Shaping a minibinder for a HicB family antitoxin

The target is a HicB family antitoxin from a type II toxin-antitoxin system of Aeromonadales, possibly a single domain of the protein.

Target sequence: MSFSYRIGKPFWKWFAKRGVTLRLRVGVGYDAEAKCYYVAWSDLPGINTDADTLEELKKNIQECVELLLEDYISDTSNVHASMRVPVLN

Starting binder, a helical miniprotein of 74 residues: MSREERKEALLALAEFARLAGIPDLAFYRRVFREINAGSADPAEVARALREFAAENGTEEQQELLEEIIERHLS

This is the structural model for those sequences.
Amino acid sequence: MSFSYRIGKPFWKWFAKRGVTLRLRVGVGYDAEAKCYYVAWSDLPGINTDADTLEELKKNIQECVELLLEDYISDTSNVHASMRVPVLN
Amino acid sequence: MSREERKEALLALAEFARLAGIPDLAFYRRVFREINAGSADPAEVARALREFAAENGTEEQQELLEEIIERHLS
Repeated sequence: MSFSYRIGKPFWKWFAKRGVTLRLRVGVGYDAEAKCYYVAWSDLPGINTDADTLEELKKNIQECVELLLEDYISDTSNVHASMRVPVLN
Repeated sequence: MSREERKEALLALAEFARLAGIPDLAFYRRVFREINAGSADPAEVARALREFAAENGTEEQQELLEEIIERHLS
């Protein structure tokens, strides 16, 4: 039931057009001077956003994904994003 | 700006951010928010990028920025 395919792996756009659930990995950093979380890296180019909270960052990422993938998917519920957040010391 | 214009503006910003390396987050945060709110048009985004590159970028980076602008913001 839960088959999914990672964005950026070979043929991921072909799987996306077939309705396969996509996995998106996003690396998150924290900028202490700006007091914000930001996208440090992503499997999908174009997610260049930041936010004051991780919850808000997730929302911003979803909005970017919807715009960037509109040609490949019809329903953003087929994209599951996971955030890689650095351990806070 | 329209939905398609917002998509192109996000791609331009991403290419510019990759070109410039670790960005001035205050600058990118402002531009990103204007794109998402639809309050800027493509020419305003292009102007902001050119001004930033003129102040902070090399001549080569400014030339590459013009290619980015032509592809996404014109």

The target site spans strand residues Asp31, Cys36 and Tyr38, helix residues Glu66, Leu67 and Leu68, and loop residues Ala34, Pro45, Gly46, Asn48, Thr49, Asp50, Glu70 and Asp71.

Every structure and outcome here is a computed prediction, untested by experiment. Each variant changes the best binder so far, called the incumbent, and is compared with it. The first incumbent is the starting design, which the model cannot place reliably on the target.

Problem: What do p.Leu25Asn and p.Tyr28Asn do in the binder's second helix?

Solution: Predicted affinity decreases, and the starting design stays. Two large side chains become small and polar, but neither design docks convincingly, so no contacts explain the difference.

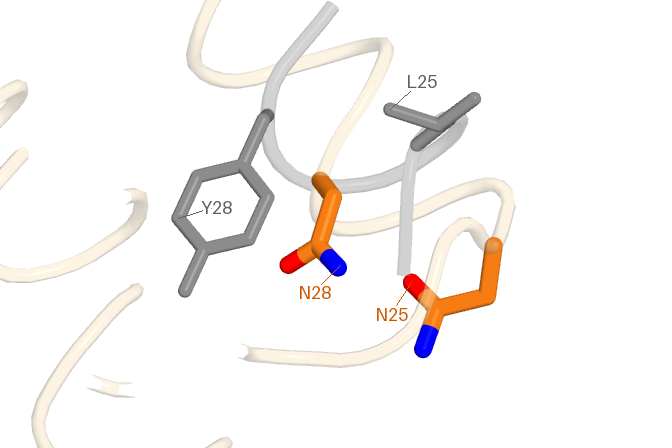
Close-up of p.Leu25Asn and p.Tyr28Asn, the old binder laid onto the new pose, with old side chains gray, new ones orange and no target residue (blue in other close-ups) near enough to draw. Dashes in these pictures mark polar contacts in a single prediction; the text goes by what most predictions agree on, which may be fewer bonds.

Problem: How does the binder fare with p.Glu4Gln in helix 1 and p.Phe32Tyr in helix 2?

Solution: The predicted gain is large, and this variant becomes the incumbent. A well-defined pose appears. Tyr32 lies against target Asn48, Thr49 and Asp50, hydrogen bonding to Asp50 and the Thr49 backbone, while Gln4 grazes target Glu70. Adding a hydroxyl and removing a negative charge both plausibly suit this acidic site, though their shares cannot be separated.

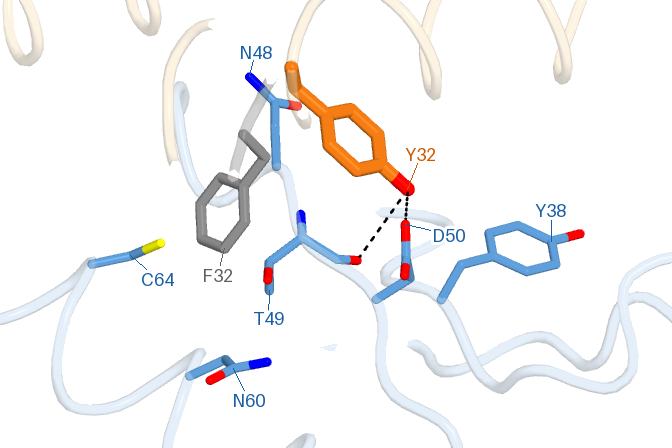
Close-up of p.Phe32Tyr with target Tyr38, Asn48, Thr49 and Asp50.

Problem: What follows from p.Leu25Gln and p.Arg29Trp, both in helix 2?

Solution: The variant is far less likely to bind, by the model, and has no dependable pose. In the incumbent, Leu25 rests against target Asp31 and Tyr38, and Arg29 forms salt bridges with target Asp31 and Asp50. Losing the nonpolar contact, the positive charge or both could be responsible.

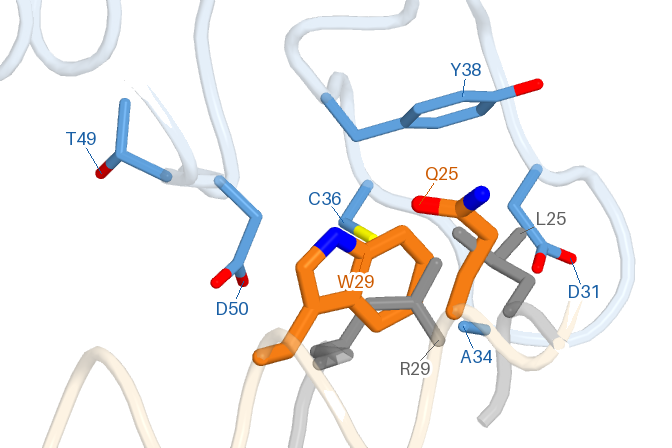
Close-up of p.Arg29Trp and p.Leu25Gln with target Asp31, Cys36, Tyr38 and Asp50.

Problem: And p.Ala14Val in helix 1 with p.Arg29Asn?

Solution: Predicted affinity decreases sharply, and the docking becomes uncertain. Asparagine is too short and neutral to replace Arg29 between the two target aspartates. Branched valine may also fit poorly where Ala14 meets target Pro45.

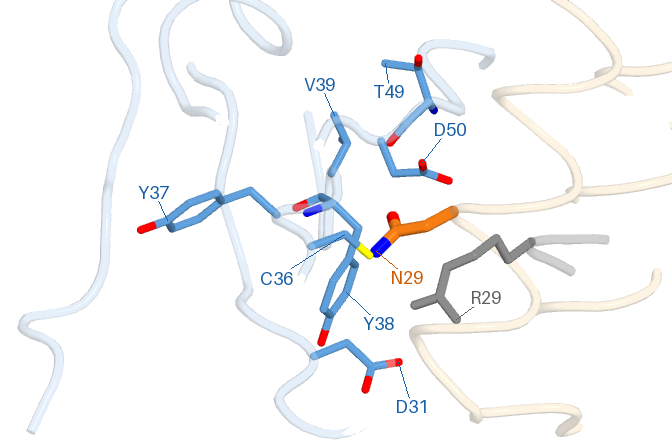
Close-up of p.Arg29Asn, laid onto the earlier pose, with target Asp31, Cys36 and Asp50.

Problem: What does p.Lys7Ser do on its own in helix 1?

Solution: It brings a large predicted loss. Lys7 lies along target Leu67 and Leu68 and ends in a salt bridge with target Asp71. Serine offers neither the long carbon chain nor the charge, which probably explains why the pose dissolves.

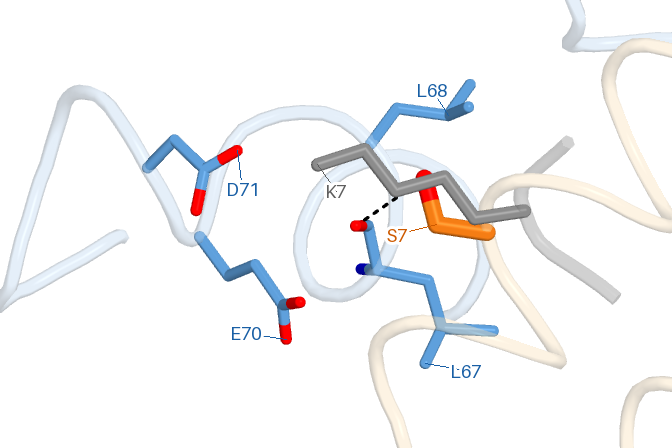
Close-up of p.Lys7Ser with target Leu67, Leu68, Glu70 and Asp71.

Problem: How does p.Lys7Arg fare alongside p.Val45Ala in helix 3?

Solution: By the model, binding is much less likely, and no clear pose survives. Arginine keeps the charge, but its broad tip may not fit where lysine does. Binder Val45 has no lasting target contact, yet shrinking it could disturb the fold, so arginine cannot take sole blame.

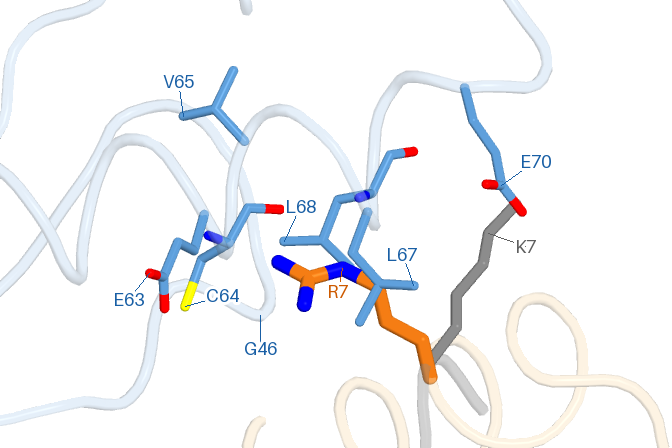
Close-up of p.Lys7Arg, laid onto the earlier pose, with target Leu67, Leu68 and Glu70.

Problem: What is the effect of p.Arg30Lys in helix 2?

Solution: Predicted affinity increases, and Lys30 is carried forward. Neither side chain holds a steady contact with the target. Nearby, binder Arg29 gains contact with target Cys36, while Tyr32 loses its hydrogen bond to the target's Thr49 backbone. These shifts do not clearly explain the gain.

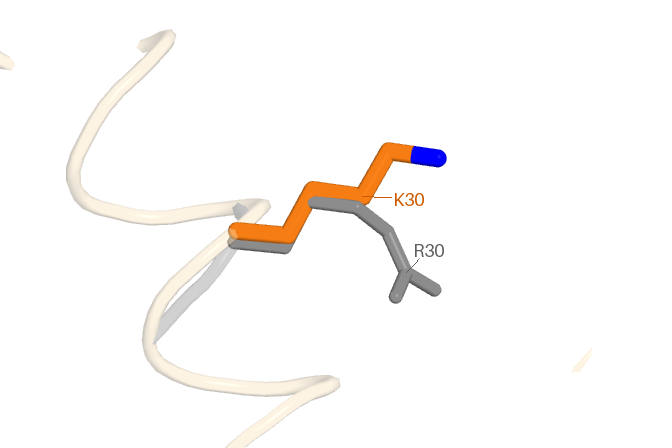
Close-up of p.Arg30Lys, with no target residue near enough to draw.

Problem: What happens when p.Gln4Glu and p.Tyr32Phe restore two starting residues?

Solution: A large predicted loss follows, although the binder still docks. Glu4 puts negative charge near target Glu70 and Asp71. Phe32 still touches target Asn48 and Thr49 but gives up the contact and hydrogen bond with Asp50. Binder Arg29 also shifts toward Asp50, away from target Asp31 and Cys36. Repulsion and the missing hydroxyl may both contribute.

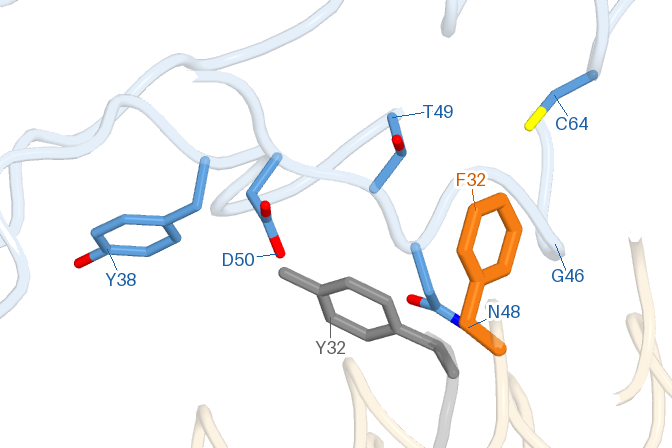
Close-up of p.Tyr32Phe with target Asn48, Thr49 and Asp50.

Problem: What comes of p.Ala14Asp in helix 1 with p.Ala53Leu in helix 3?

Solution: The variant is more likely to bind, by the model, and both changes enter the incumbent. Asp14 keeps alanine's contact with target Pro45 and adds hydrogen bonds to target Asn48 and the Gly46 backbone. Binder Arg29 trades close contact with target Asp31 for Asp50. The new bonds are a plausible cause, but Leu53, which stays off the target, could help indirectly.

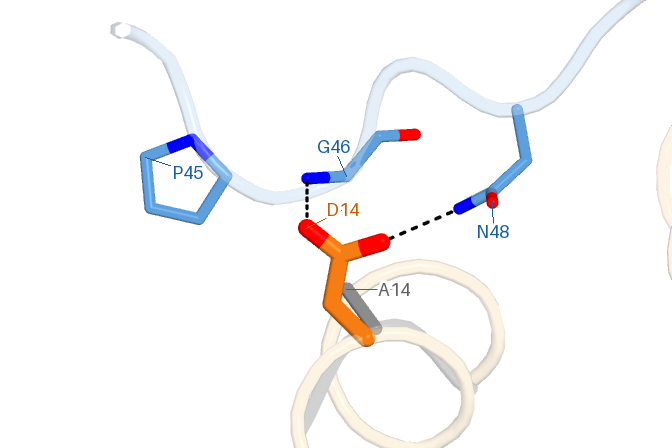
Close-up of p.Ala14Asp with target Pro45, Gly46 and Asn48.

Problem: How do p.Arg3Ser and p.Asp14Glu act together in helix 1?

Solution: Predicted affinity decreases steeply, leaving the placement unresolved. Arg3 lies against target Leu67 and pairs with target Glu70, a combination serine cannot reproduce. Glutamate keeps the charge of Asp14, but its extra carbon may misalign the hydrogen bonds.

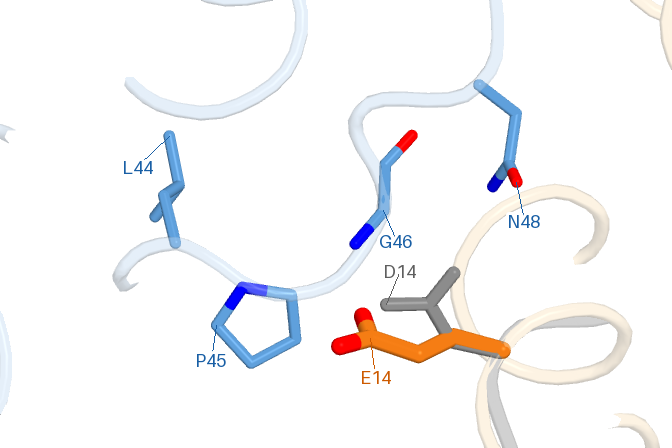
Close-up of p.Asp14Glu, laid onto the earlier pose, with target Pro45, Gly46 and Asn48.

Problem: What about p.Lys7Glu with p.Asp14Phe?

Solution: The pair gives a large predicted loss and no trustworthy pose. Lys7 now forms salt bridges with both target Glu70 and Asp71, which glutamate would be expected to repel. Phenylalanine is also bulky and cannot make the hydrogen bonds of Asp14.

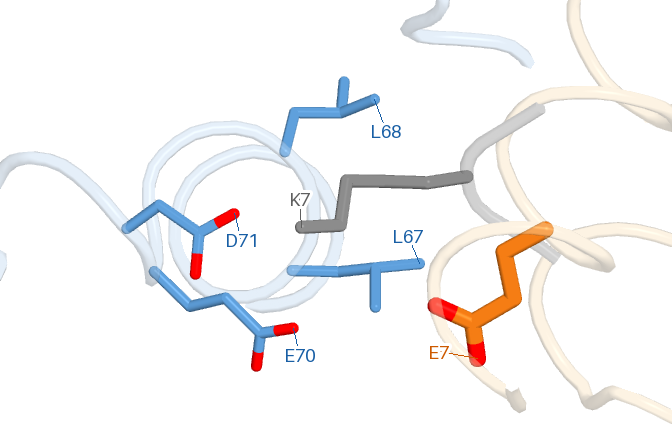
Close-up of p.Lys7Glu, laid onto the earlier pose, with target Leu67, Glu70 and Asp71.

Problem: What does p.Arg6Phe do in helix 1?

Solution: Binding becomes far less likely, by the model, and the pose is lost. Arg6 only brushes target Leu67, so its contacts do not account for such a drop.

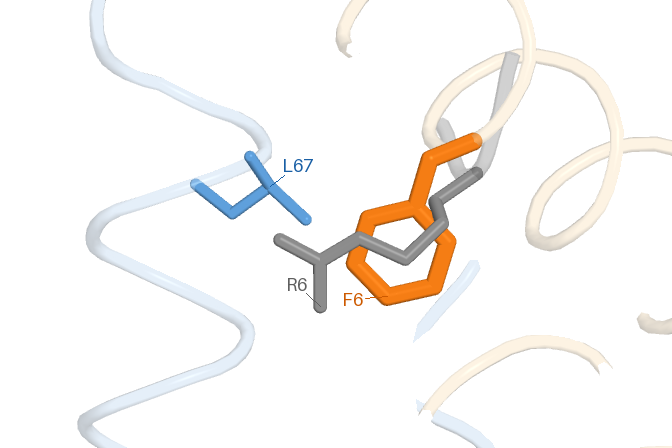
Close-up of p.Arg6Phe with target Leu67.

Problem: Where do p.Lys7Met and p.Leu11Ser leave the binder?

Solution: Predicted affinity decreases greatly, with no settled docking. Methionine has roughly the reach of Lys7 but cannot form its salt bridges with target Glu70 and Asp71. Serine removes most of the nonpolar surface that Leu11 sets against target Pro45. Either loss could matter.

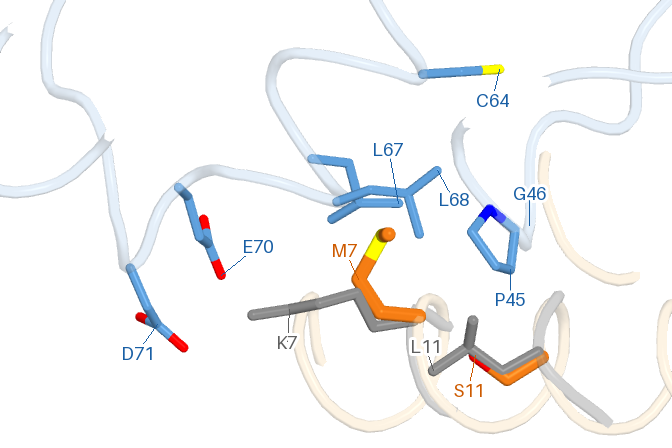
Close-up of p.Lys7Met and p.Leu11Ser, laid onto the earlier pose, with target Pro45, Leu67, Glu70 and Asp71.

Problem: How does p.Arg6Trp compare with the incumbent?

Solution: Predicted affinity is essentially unchanged, so Arg6 stays. Tryptophan makes fuller contact with target Leu67, and binder Asp14 settles against target Gly46, without net benefit. Since tryptophan is also neutral and aromatic, neither property alone explains the phenylalanine result.

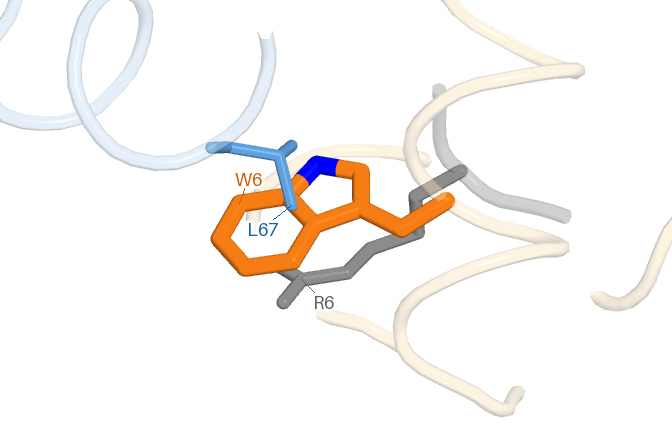
Close-up of p.Arg6Trp with target Leu67.

Problem: What results from p.Arg3Ile with p.Asp14Trp?

Solution: The model finds this variant much less likely to bind and cannot position it firmly. Isoleucine might still meet target Leu67, but it cannot replace the salt bridge from Arg3 to target Glu70. Tryptophan probably crowds the target loop where Asp14 makes its hydrogen bonds.

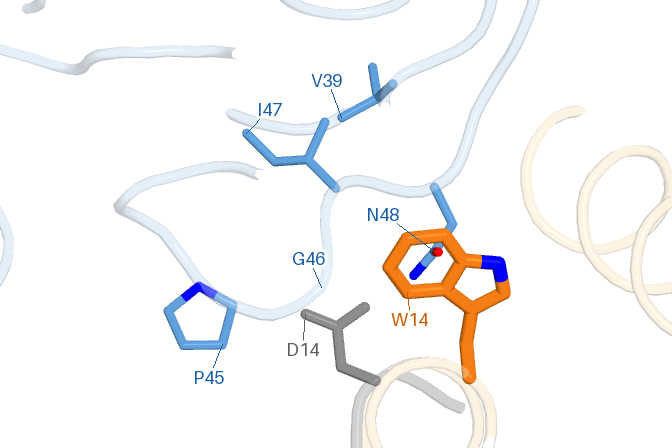
Close-up of p.Asp14Trp, laid onto the earlier pose, with target Pro45, Gly46 and Asn48.

Problem: How does the binder respond to p.Asp24Pro, in the loop before helix 2, and p.Tyr32Arg?

Solution: There is a large predicted loss, though a pose remains. Arg32 touches target Asn48, Thr49 and Asp50 as tyrosine does, with a salt bridge to Asp50 replacing the hydrogen bond. Binder Arg6 also gains contact with target Leu67. The contacts therefore do not explain the loss. The ring with its hydroxyl may fit better, or proline, though off the interface, may distort the binder's loop.

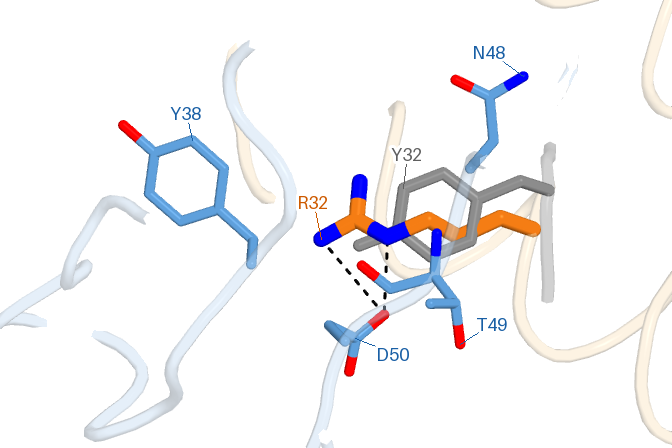
Close-up of p.Tyr32Arg with target Tyr38, Asn48, Thr49 and Asp50.

Problem: What do p.Lys7Leu and p.Leu10Thr do in helix 1?

Solution: Predicted affinity decreases heavily, and the binder has no reliable placement. Leucine cannot make the salt bridges of Lys7. Leu10 covers target Gly46 and hydrogen bonds through its backbone to target Asn48, and smaller, branched threonine may weaken both that cover and the helix.

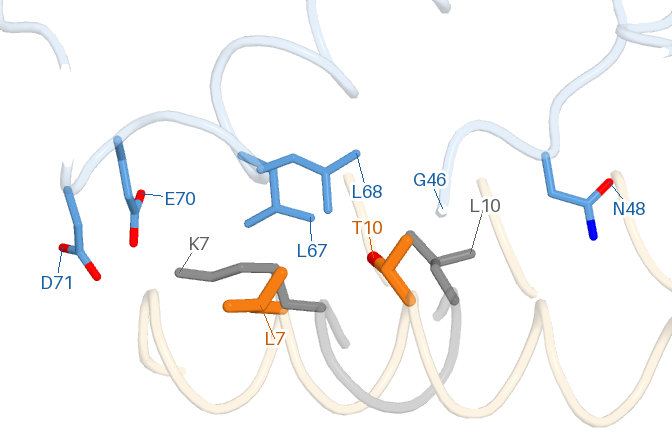
Close-up of p.Lys7Leu and p.Leu10Thr with target Gly46, Asn48, Glu70 and Asp71.

Problem: What is the effect of p.Arg33Leu in helix 2?

Solution: This single change causes a large predicted loss. Arg33 forms a salt bridge with target Asp50, which leucine only skims, and binder Arg29 also loses its bridge to target Asp31. The two arginines appear to work together on this acidic patch.

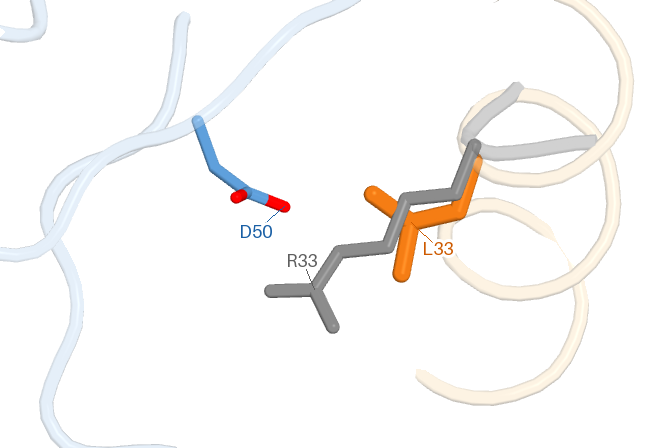
Close-up of p.Arg33Leu with target Asp50.

The best design overall carries p.Glu4Gln, p.Ala14Asp, p.Arg30Lys, p.Phe32Tyr and p.Ala53Leu. It is far more likely to bind than the start, by the model, and its predicted interface is confident.

Final sequence: MSRQERKEALLALDEFARLAGIPDLAFYRKVYREINAGSADPAEVARALREFLAENGTEEQQELLEEIIERHLS

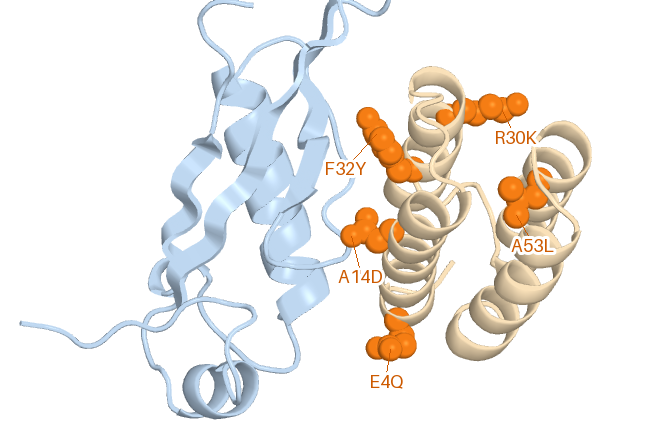
The whole final complex, with the target pale blue, the binder pale orange and side chains that differ from the start as orange spheres.

The predictions favor a binder that meets both acidic patches of this target with long, positive side chains. On helix 1, Arg3 and Lys7 lie against target Leu67 and pair with Glu70, with Lys7 also reaching Asp71, while position 4 is neutral. On helix 2, Arg29 bridges target Asp31 and Asp50, and Arg33 reinforces the hold on Asp50.

Between these patches, the predictions favor close fit and hydrogen bonds. Binder Leu10 and Leu11 cover target Gly46 and Pro45, and short, polar Asp14 bonds to the same loop. Tyr32 supplies a ring and hydroxyl along target Asn48 to Asp50, binder Asn36 bonds to the Asn48 backbone, and Leu25 rests on target Tyr38.

They disfavor serine at binder position 7, phenylalanine at 6 and leucine at 33. Less certainly, because the evidence comes from paired changes, they also disfavor other replacements for Lys7, removing Arg3 or Arg29, negative charge near target Glu70 and Asp71, and branched or larger side chains in place of Asp14.